Q: How does a binder grip a surface where oily side chains sit among positively charged arginines?

A: That is the problem at this site on ribonuclease VapC from Sphingosinicellaceae. Covering its largely helical face shields nonpolar groups from water, but burying a charge without a partner is costly. The binder is a nanobody, and each chain is numbered sequentially, not by an antibody scheme. All structures and binding changes here are computed predictions, unconfirmed by measurement.

Q: The target sequence is: MILLDTGVAINLRDQHEPTRQRLRERSSDPRISIITQVELAAGLHRKDADERRAMRLAVLLRGVTVLPFTVAEAAVYARILAVAGFSRRKLLDRLIAATAVANEVPLATVNPDDFADVPDLEIEDWR

The starting nanobody is: DVQLQASGGGSVQAGGSLRLSCVASQNPSDFYLLGWYRQVPGSQRERVALIIENMTFYAGSVEGRFTISRDNAKNSIYLQMNNLKPEDSAVYYCRAFNGDDYWGQGTQVTVSS

Predicted starting complex, target first:
Amino acid sequence: MILLDTGVAINLRDQHEPTRQRLRERSSDPRISIITQVELAAGLHRKDADERRAMRLAVLLRGVTVLPFTVAEAAVYARILAVAGFSRRKLLDRLIAATAVANEVPLATVNPDDFADVPDLEIEDWR
Amino acid sequence: DVQLQASGGGSVQAGGSLRLSCVASQNPSDFYLLGWYRQVPGSQRERVALIIENMTFYAGSVEGRFTISRDNAKNSIYLQMNNLKPEDSAVYYCRAFNGDDYWGQGTQVTVSS
Repeated sequence: MILLDTGVAINLRDQHEPTRQRLRERSSDPRISIITQVELAAGLHRKDADERRAMRLAVLLRGVTVLPFTVAEAAVYARILAVAGFSRRKLLDRLIAATAVANEVPLATVNPDDFADVPDLEIEDWR
Repeated sequence: DVQLQASGGGSVQAGGSLRLSCVASQNPSDFYLLGWYRQVPGSQRERVALIIENMTFYAGSVEGRFTISRDNAKNSIYLQMNNLKPEDSAVYYCRAFNGDDYWGQGTQVTVSS
């Protein structure tokens, strides 16, 4: 079981073949955080958004399991702050990382350095 | 207007097998997503197995035991269920999505210990 960060989810939405192949070889049960779903929804309102992006998002969201953000994830986030200190810039990434840690699953990312300071996180580098 | 007709459910002992079928009123290749979901009374419908753009996806609880397939010539989608467990008991629904969602009427699967 594996949690995909928002960057990997965007690659899947956009039919990026190397990412699709990597997922095919790795897991048939991909997960995303509810935080990633929020970020993907926000992406439909950018200037470069089009009707194809909305359709591809609708397909993606039907294919993945969305993990909730509960008190368990919030407790993990508090632990990240205790170790690494507060960063507004990293807020969303750390909520996603907290989801991976709380669910005891690895995080797949194309930006592994962004998560290097998260304790107890297993990172899979999908660059 | 798309219609999906599910069949193949029934009762079986744990460790047994069943094959579900879903006949669509048009070619399955017309859909971005095809799949099977299941529901136990009092719970939300959950994903079991999907075909999305020639990739297959499975819930972790069924991976290695269930296989989704399709036969476009017969307008059909299948779910082969092996090594069935009591927790697989549910109503199984087929789904197709092309921008609109279409659902079959469901077929009951009951697995006894």

Each mutant is made from the incumbent, the best design so far. Take P28T and L34V, at CDR1 positions with no steady target contact. Would they hurt the binder's grip?

A: Yes, predicted binding is far weaker, and no reliable pose emerges. The contacts don't explain it, though either replacement might disturb the loop's shape.

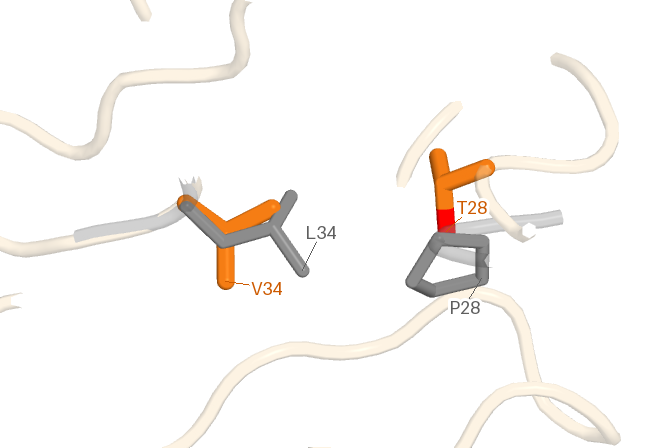
P28T and L34V on the incumbent's pose, with old side chains gray, new ones orange and no target residue (blue in other close-ups) near enough to draw. Only one of the repeated predictions is pictured each time, with dashes for its possible hydrogen bonds; only those that persist from model to model count as bonds in the text.

Q: Binder Leu33 rests on target Arg62, binder Met55 lies against target Arg20, Leu23 and Arg24, and binder Asn98 grazes the target's own Met55. With L33D, M55E and N98I, is binding stronger or weaker?

A: Much weaker, by prediction, with no dependable placement. Acids near arginines look attractive, but perhaps cannot repay the lost nonpolar packing. No single replacement can be blamed.

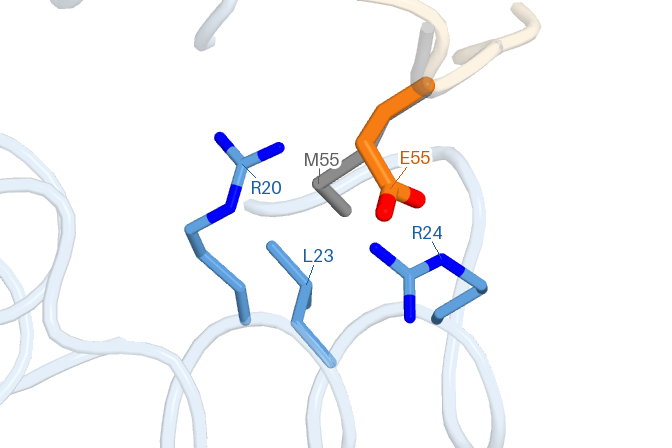
M55E on the incumbent's pose, beside target Arg20, Leu23 and Arg24.

Q: Summarise the consequence of L33Y alone, replacing the leucine against target Arg62.

A: Sharply reduced binding is expected, and the complex has no convincing arrangement. This spot probably lacks room for an aromatic ring.

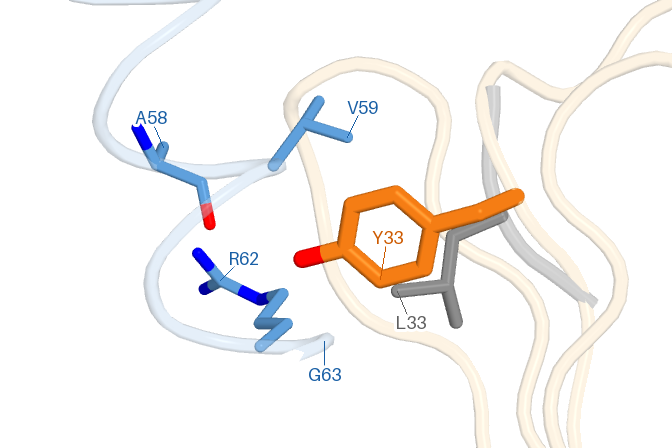
L33Y on the incumbent's pose, with target Ala58, Val59, Arg62 and Gly63.

Q: Binder Ile52 skims target Val59 and Gly63, binder Arg95 leans on target Arg62 despite their like charges, and binder Phe97 covers target Met55, Ala58, Val59 and Arg62. If the incumbent acquires I52Y, R95Y and F97V, which way does binding move?

A: Steeply downward in the prediction, leaving the pose uncertain. Valine plausibly cannot cover the helix as phenylalanine does, but the three effects aren't separated.

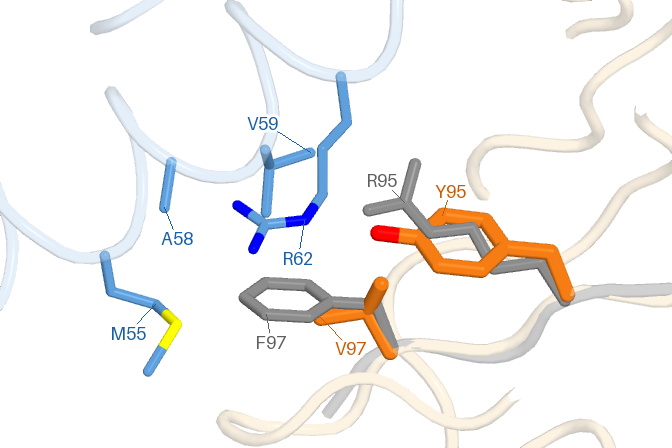
F97V and R95Y on the incumbent's pose, with target Met55, Ala58, Val59 and Arg62.

Q: Binder Tyr32 sits on target Met55 and Val59, while binder Ile52 and Gly99 only brush the target. Would Y32N, I52T and G99I hurt the grip?

A: Yes, modelled binding weakens. Asn32 keeps target Met55 but loses Val59, and the other new residues remain marginal. Binder Glu53 loses its hydrogen bonds to target Gln15 and Arg20. These losses apparently outweigh new contacts from binder Leu33 and Asn54.

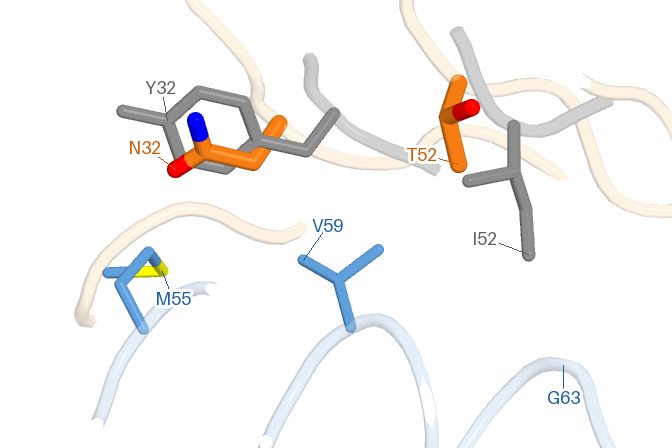
Y32N and I52T, with target Met55, Val59 and Gly63.

Q: Binder Met55 lies against target Arg20, Leu23 and Arg24, and binder Asp101 forms a salt bridge with target Arg62. Stronger or weaker with M55R and D101K?

A: Far weaker, as computed, with no trustworthy pose. Both put positive charge beside target arginines, so repulsion is a likely cause.

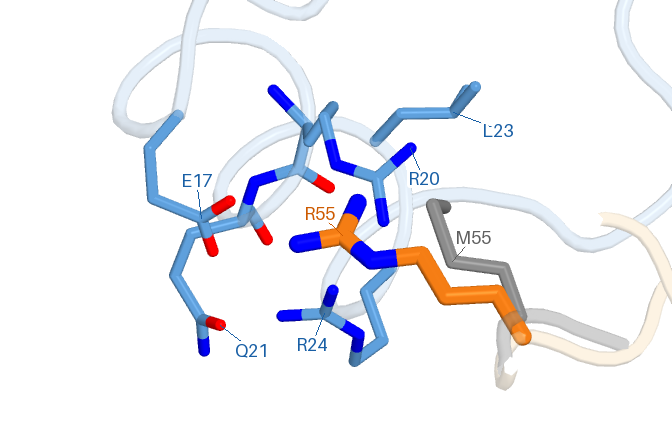
M55R on the incumbent's pose, with target Glu17, Arg20, Gln21, Leu23 and Arg24.

Q: Sum up L33P, I52F and F97D, whose original residues all meet the target helix between Met55 and Gly63, the isoleucine only lightly.

A: Greatly reduced predicted binding, without a settled pose. Proline may distort CDR1, and aspartate would bring charge to a mostly oily patch, though neither is tested alone.

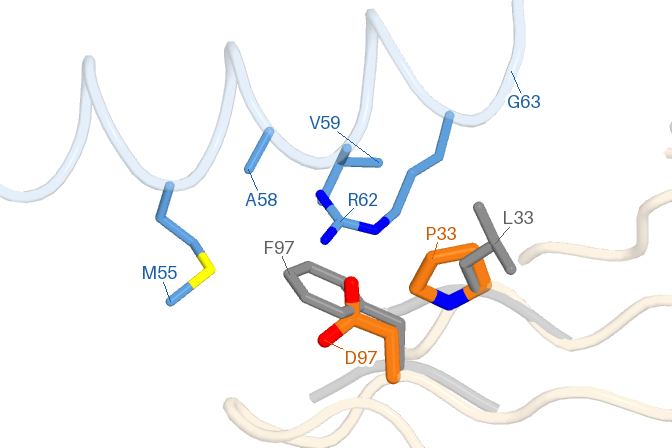
F97D and L33P on the incumbent's pose, with target Met55, Ala58, Val59, Arg62 and Gly63.

Q: Binder Ile52 skims target Val59 and Gly63. Binder Thr56 grazes target Ser28, with which binder Tyr58 shares a backbone hydrogen bond. Where would I52Y, T56L and Y58L move binding?

A: Upward, the prediction says, and this mutant becomes the incumbent. Tyr52 settles against target Leu12, Val59 and Gly63, while binder Leu33 and Met55 gain packing. The new leucines hardly reach the target, and binder positions 58 and 63 lose their hydrogen bonds to target Ser28. The ring may fill space that isoleucine leaves empty, but credit here belongs to the set.

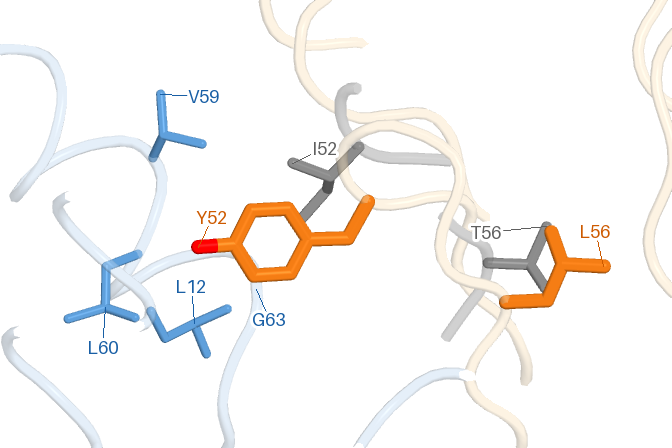
I52Y and T56L, with target Leu12, Val59, Leu60 and Gly63.

Q: Binder Leu58 now brushes target Ser27 and Asp29, and binder Asn98 has no steady partner. Would L58I with N98D hurt?

A: No, predicted binding improves, and both are carried forward. Ile58 nestles against target Ser28 and restores the backbone hydrogen bond, perhaps because a beta-branched residue favors an extended backbone. Binder Tyr52, Glu53 and Phe57 gain packing, while binder Leu50 and Met55 lose some. Asp98 makes no steady contact, although its charge could suit this arginine-rich site.

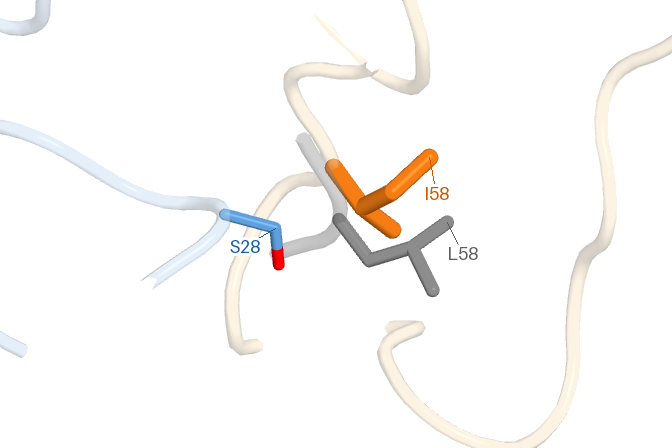
L58I beside target Ser28.

Q: Y52I puts isoleucine back in place of the ring lying on target Val59, Leu60 and Gly63. Stronger or weaker?

A: Much weaker in the model, so tyrosine stays. Ile52 holds no steady contact, the pose shifts, and binder Glu53 loses packing and its salt bridge to target Arg20. This isolates position 52 and suggests that the tyrosine both fills space and helps position its neighbor.

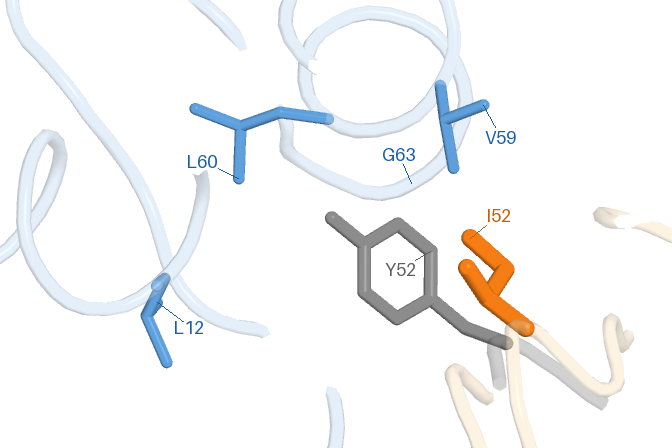
Y52I, with target Leu12, Val59, Leu60 and Gly63.

Q: Summarise the effect of L34I, where the binder's leucine has no lasting contact with the target.

A: Enhanced binding is predicted, making this the incumbent. Ile34 has no lasting contact either, but binder Glu53 gains a salt bridge with target Arg56 while giving up packing on target Val59. The effect is presumably indirect, perhaps through repacking beneath the loops.

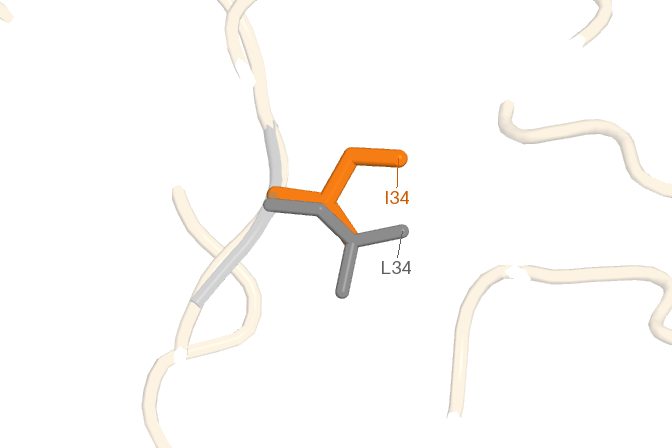
L34I, with no target residue close enough to draw.

Q: Suppose the incumbent acquires Y32V and R95D, replacing the ring on target Met55 and Val59 and the positive charge against target Arg62. Which way does binding go?

A: Downward, by prediction. Asp95 does form a salt bridge with target Arg62, and Val32 keeps both partners. But despite some other gains, binder Tyr37 loses its hydrogen bond to target Arg62's backbone, and binder Tyr52 leaves target Leu60 and Gly63. The new charge pair seemingly cannot offset the disturbed fit.

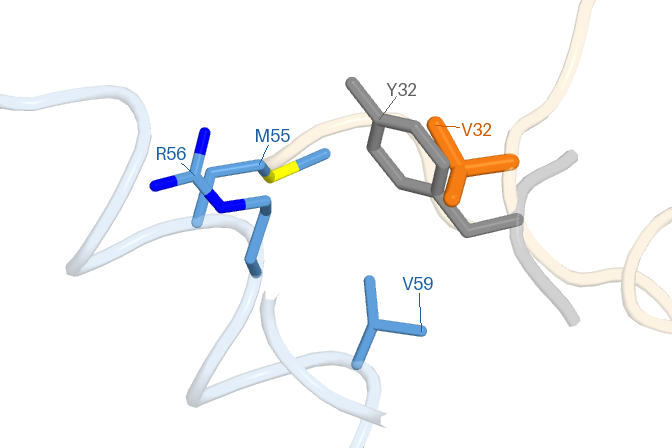
Y32V, with target Met55, Arg56 and Val59.

Q: Binder Glu53 hydrogen-bonds to target Gln15 and pairs with target Arg20 and Arg56. Would E53L hurt the grip?

A: Yes, expected binding falls drastically, and no credible pose remains. Leucine can supply neither the salt bridges nor a side-chain hydrogen bond, so this polar cluster probably needs the carboxylate.

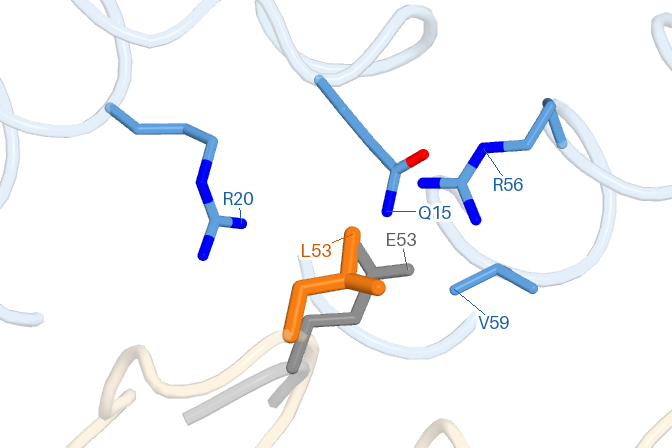
E53L on the incumbent's pose, with target Gln15, Arg20, Arg56 and Val59.

Q: Y32Q, E53V and D101V replace the ring on target Met55 and Val59, that same glutamate, and the acid paired with target Arg62. Stronger or weaker?

A: Far weaker, as modelled, with the placement unresolved. Removing two acids that pair with arginines is the likely cost, although the glutamine may contribute.

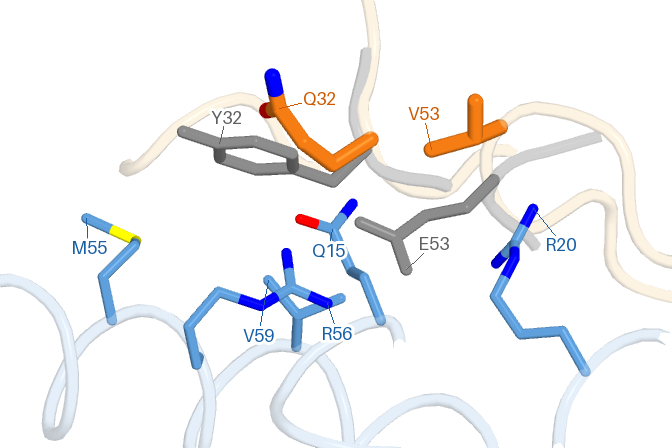
E53V and Y32Q on the incumbent's pose, with target Gln15, Arg20, Met55, Arg56 and Val59.

Q: What is the consequence of L33K with E53D, changing the leucine on target Arg62 and the acid between target Arg20 and Arg56?

A: Heavily reduced computed binding, and no clear pose. Aspartate keeps the charge but may lack the reach, while lysine may be repelled by target Arg62. Either could suffice.

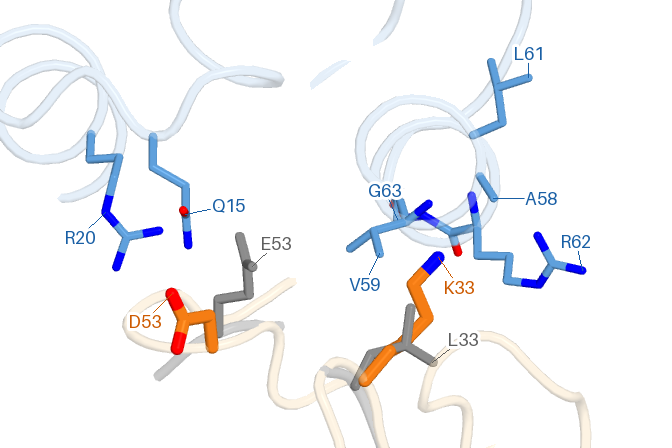
E53D and L33K on the incumbent's pose, with target residues including Gln15, Arg20 and Arg62.

Q: Binder Tyr32 still meets target Met55 and Val59, and binder Leu33 meets target Arg62. Where would Y32F with L33Y send binding?

A: A long way down in the prediction, with no reliable arrangement. That echoes L33Y alone, so crowding at position 33 is the main suspect.

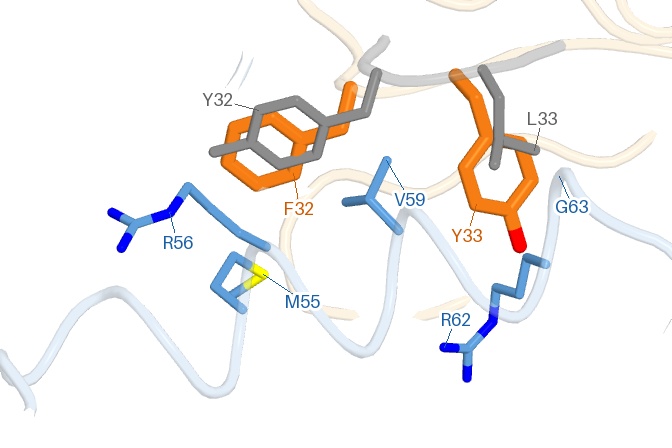
Y32F and L33Y, with target Met55, Arg56, Val59, Arg62 and Gly63.

Q: Would Y32F alone hurt, taking the hydroxyl off the ring against target Met55 and Val59?

A: No, binding is predicted to hold about steady, and the incumbent stays. Phe32 touches the same residues, so the hydroxyl appears dispensable. This also points to L33Y as the trouble in the pair.

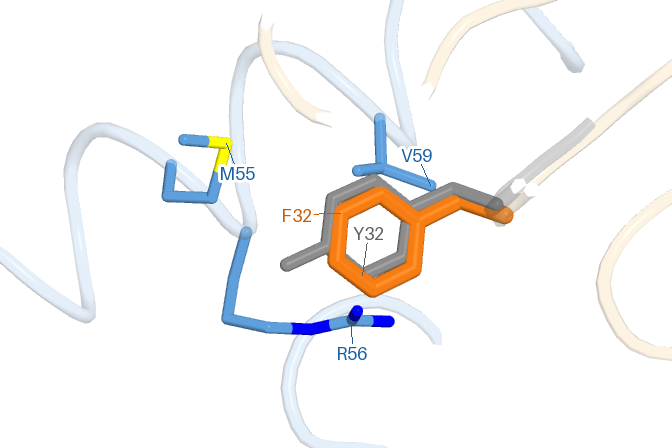
Y32F, with target Met55, Arg56 and Val59.

Q: F97M replaces the ring spanning target Met55, Ala58, Val59 and Arg62. Stronger or weaker?

A: Much weaker, by prediction, and the binder finds no definite placement. Methionine is also nonpolar, so this patch probably wants the ring's broad, rigid face as well as its oiliness.

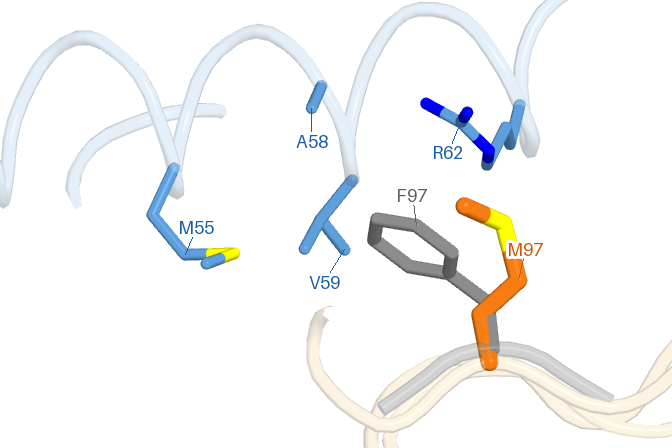
F97M on the incumbent's pose, with target Met55, Ala58, Val59 and Arg62.

Q: Summarise Y32F with L56I, where the tyrosine rests on target Met55 and Val59 and the leucine grazes target Ser28.

A: Essentially unaltered binding is expected, so neither is kept. Both new residues make the same contacts as the old, suggesting that these positions tolerate close substitutes.

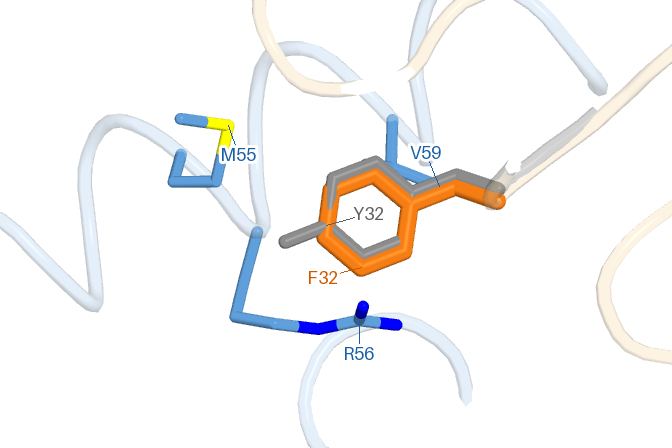
Y32F in the double mutant, with target Met55, Arg56 and Val59.

Q: Which design is best overall?

A: The one carrying L34I, I52Y, T56L, Y58I and N98D. It is predicted to bind far better than the start, with a confidently modelled interface.

Its sequence is: DVQLQASGGGSVQAGGSLRLSCVASQNPSDFYLIGWYRQVPGSQRERVALIYENMLFIAGSVEGRFTISRDNAKNSIYLQMNNLKPEDSAVYYCRAFDGDDYWGQGTQVTVSS

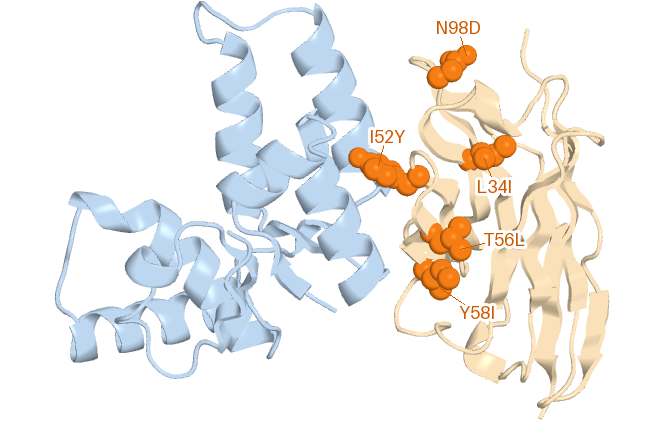
The final complex, with the target pale blue, the binder pale orange and side chains that differ from the start as orange spheres.

Q: What does this target want from a binder?

A: The predictions favor aromatic rings against the target helix from Met55 to Gly63, namely binder Tyr52 and Phe97, each supported by a single replacement. Binder position 32 accepts tyrosine or phenylalanine, whereas position 33 does best with leucine.

They also favor acids facing the arginines: binder Glu53 for target Arg20 and Arg56 and, on less isolated evidence, binder Asp101 for target Arg62. The favored design has binder Met55 against target Arg20 and Arg24, a backbone hydrogen bond from binder Ile58 to target Ser28, and a salt bridge, never varied, from binder Arg47 to target Asp29. Binder Ile34 seems to help from behind the interface.

The predictions disfavor tyrosine at binder position 33, giving up the rings at 52 or 97, and removing the acid at 53. Mutants that add positive charge beside the target's arginines also fare poorly, as do those that add acids at the expense of existing packing.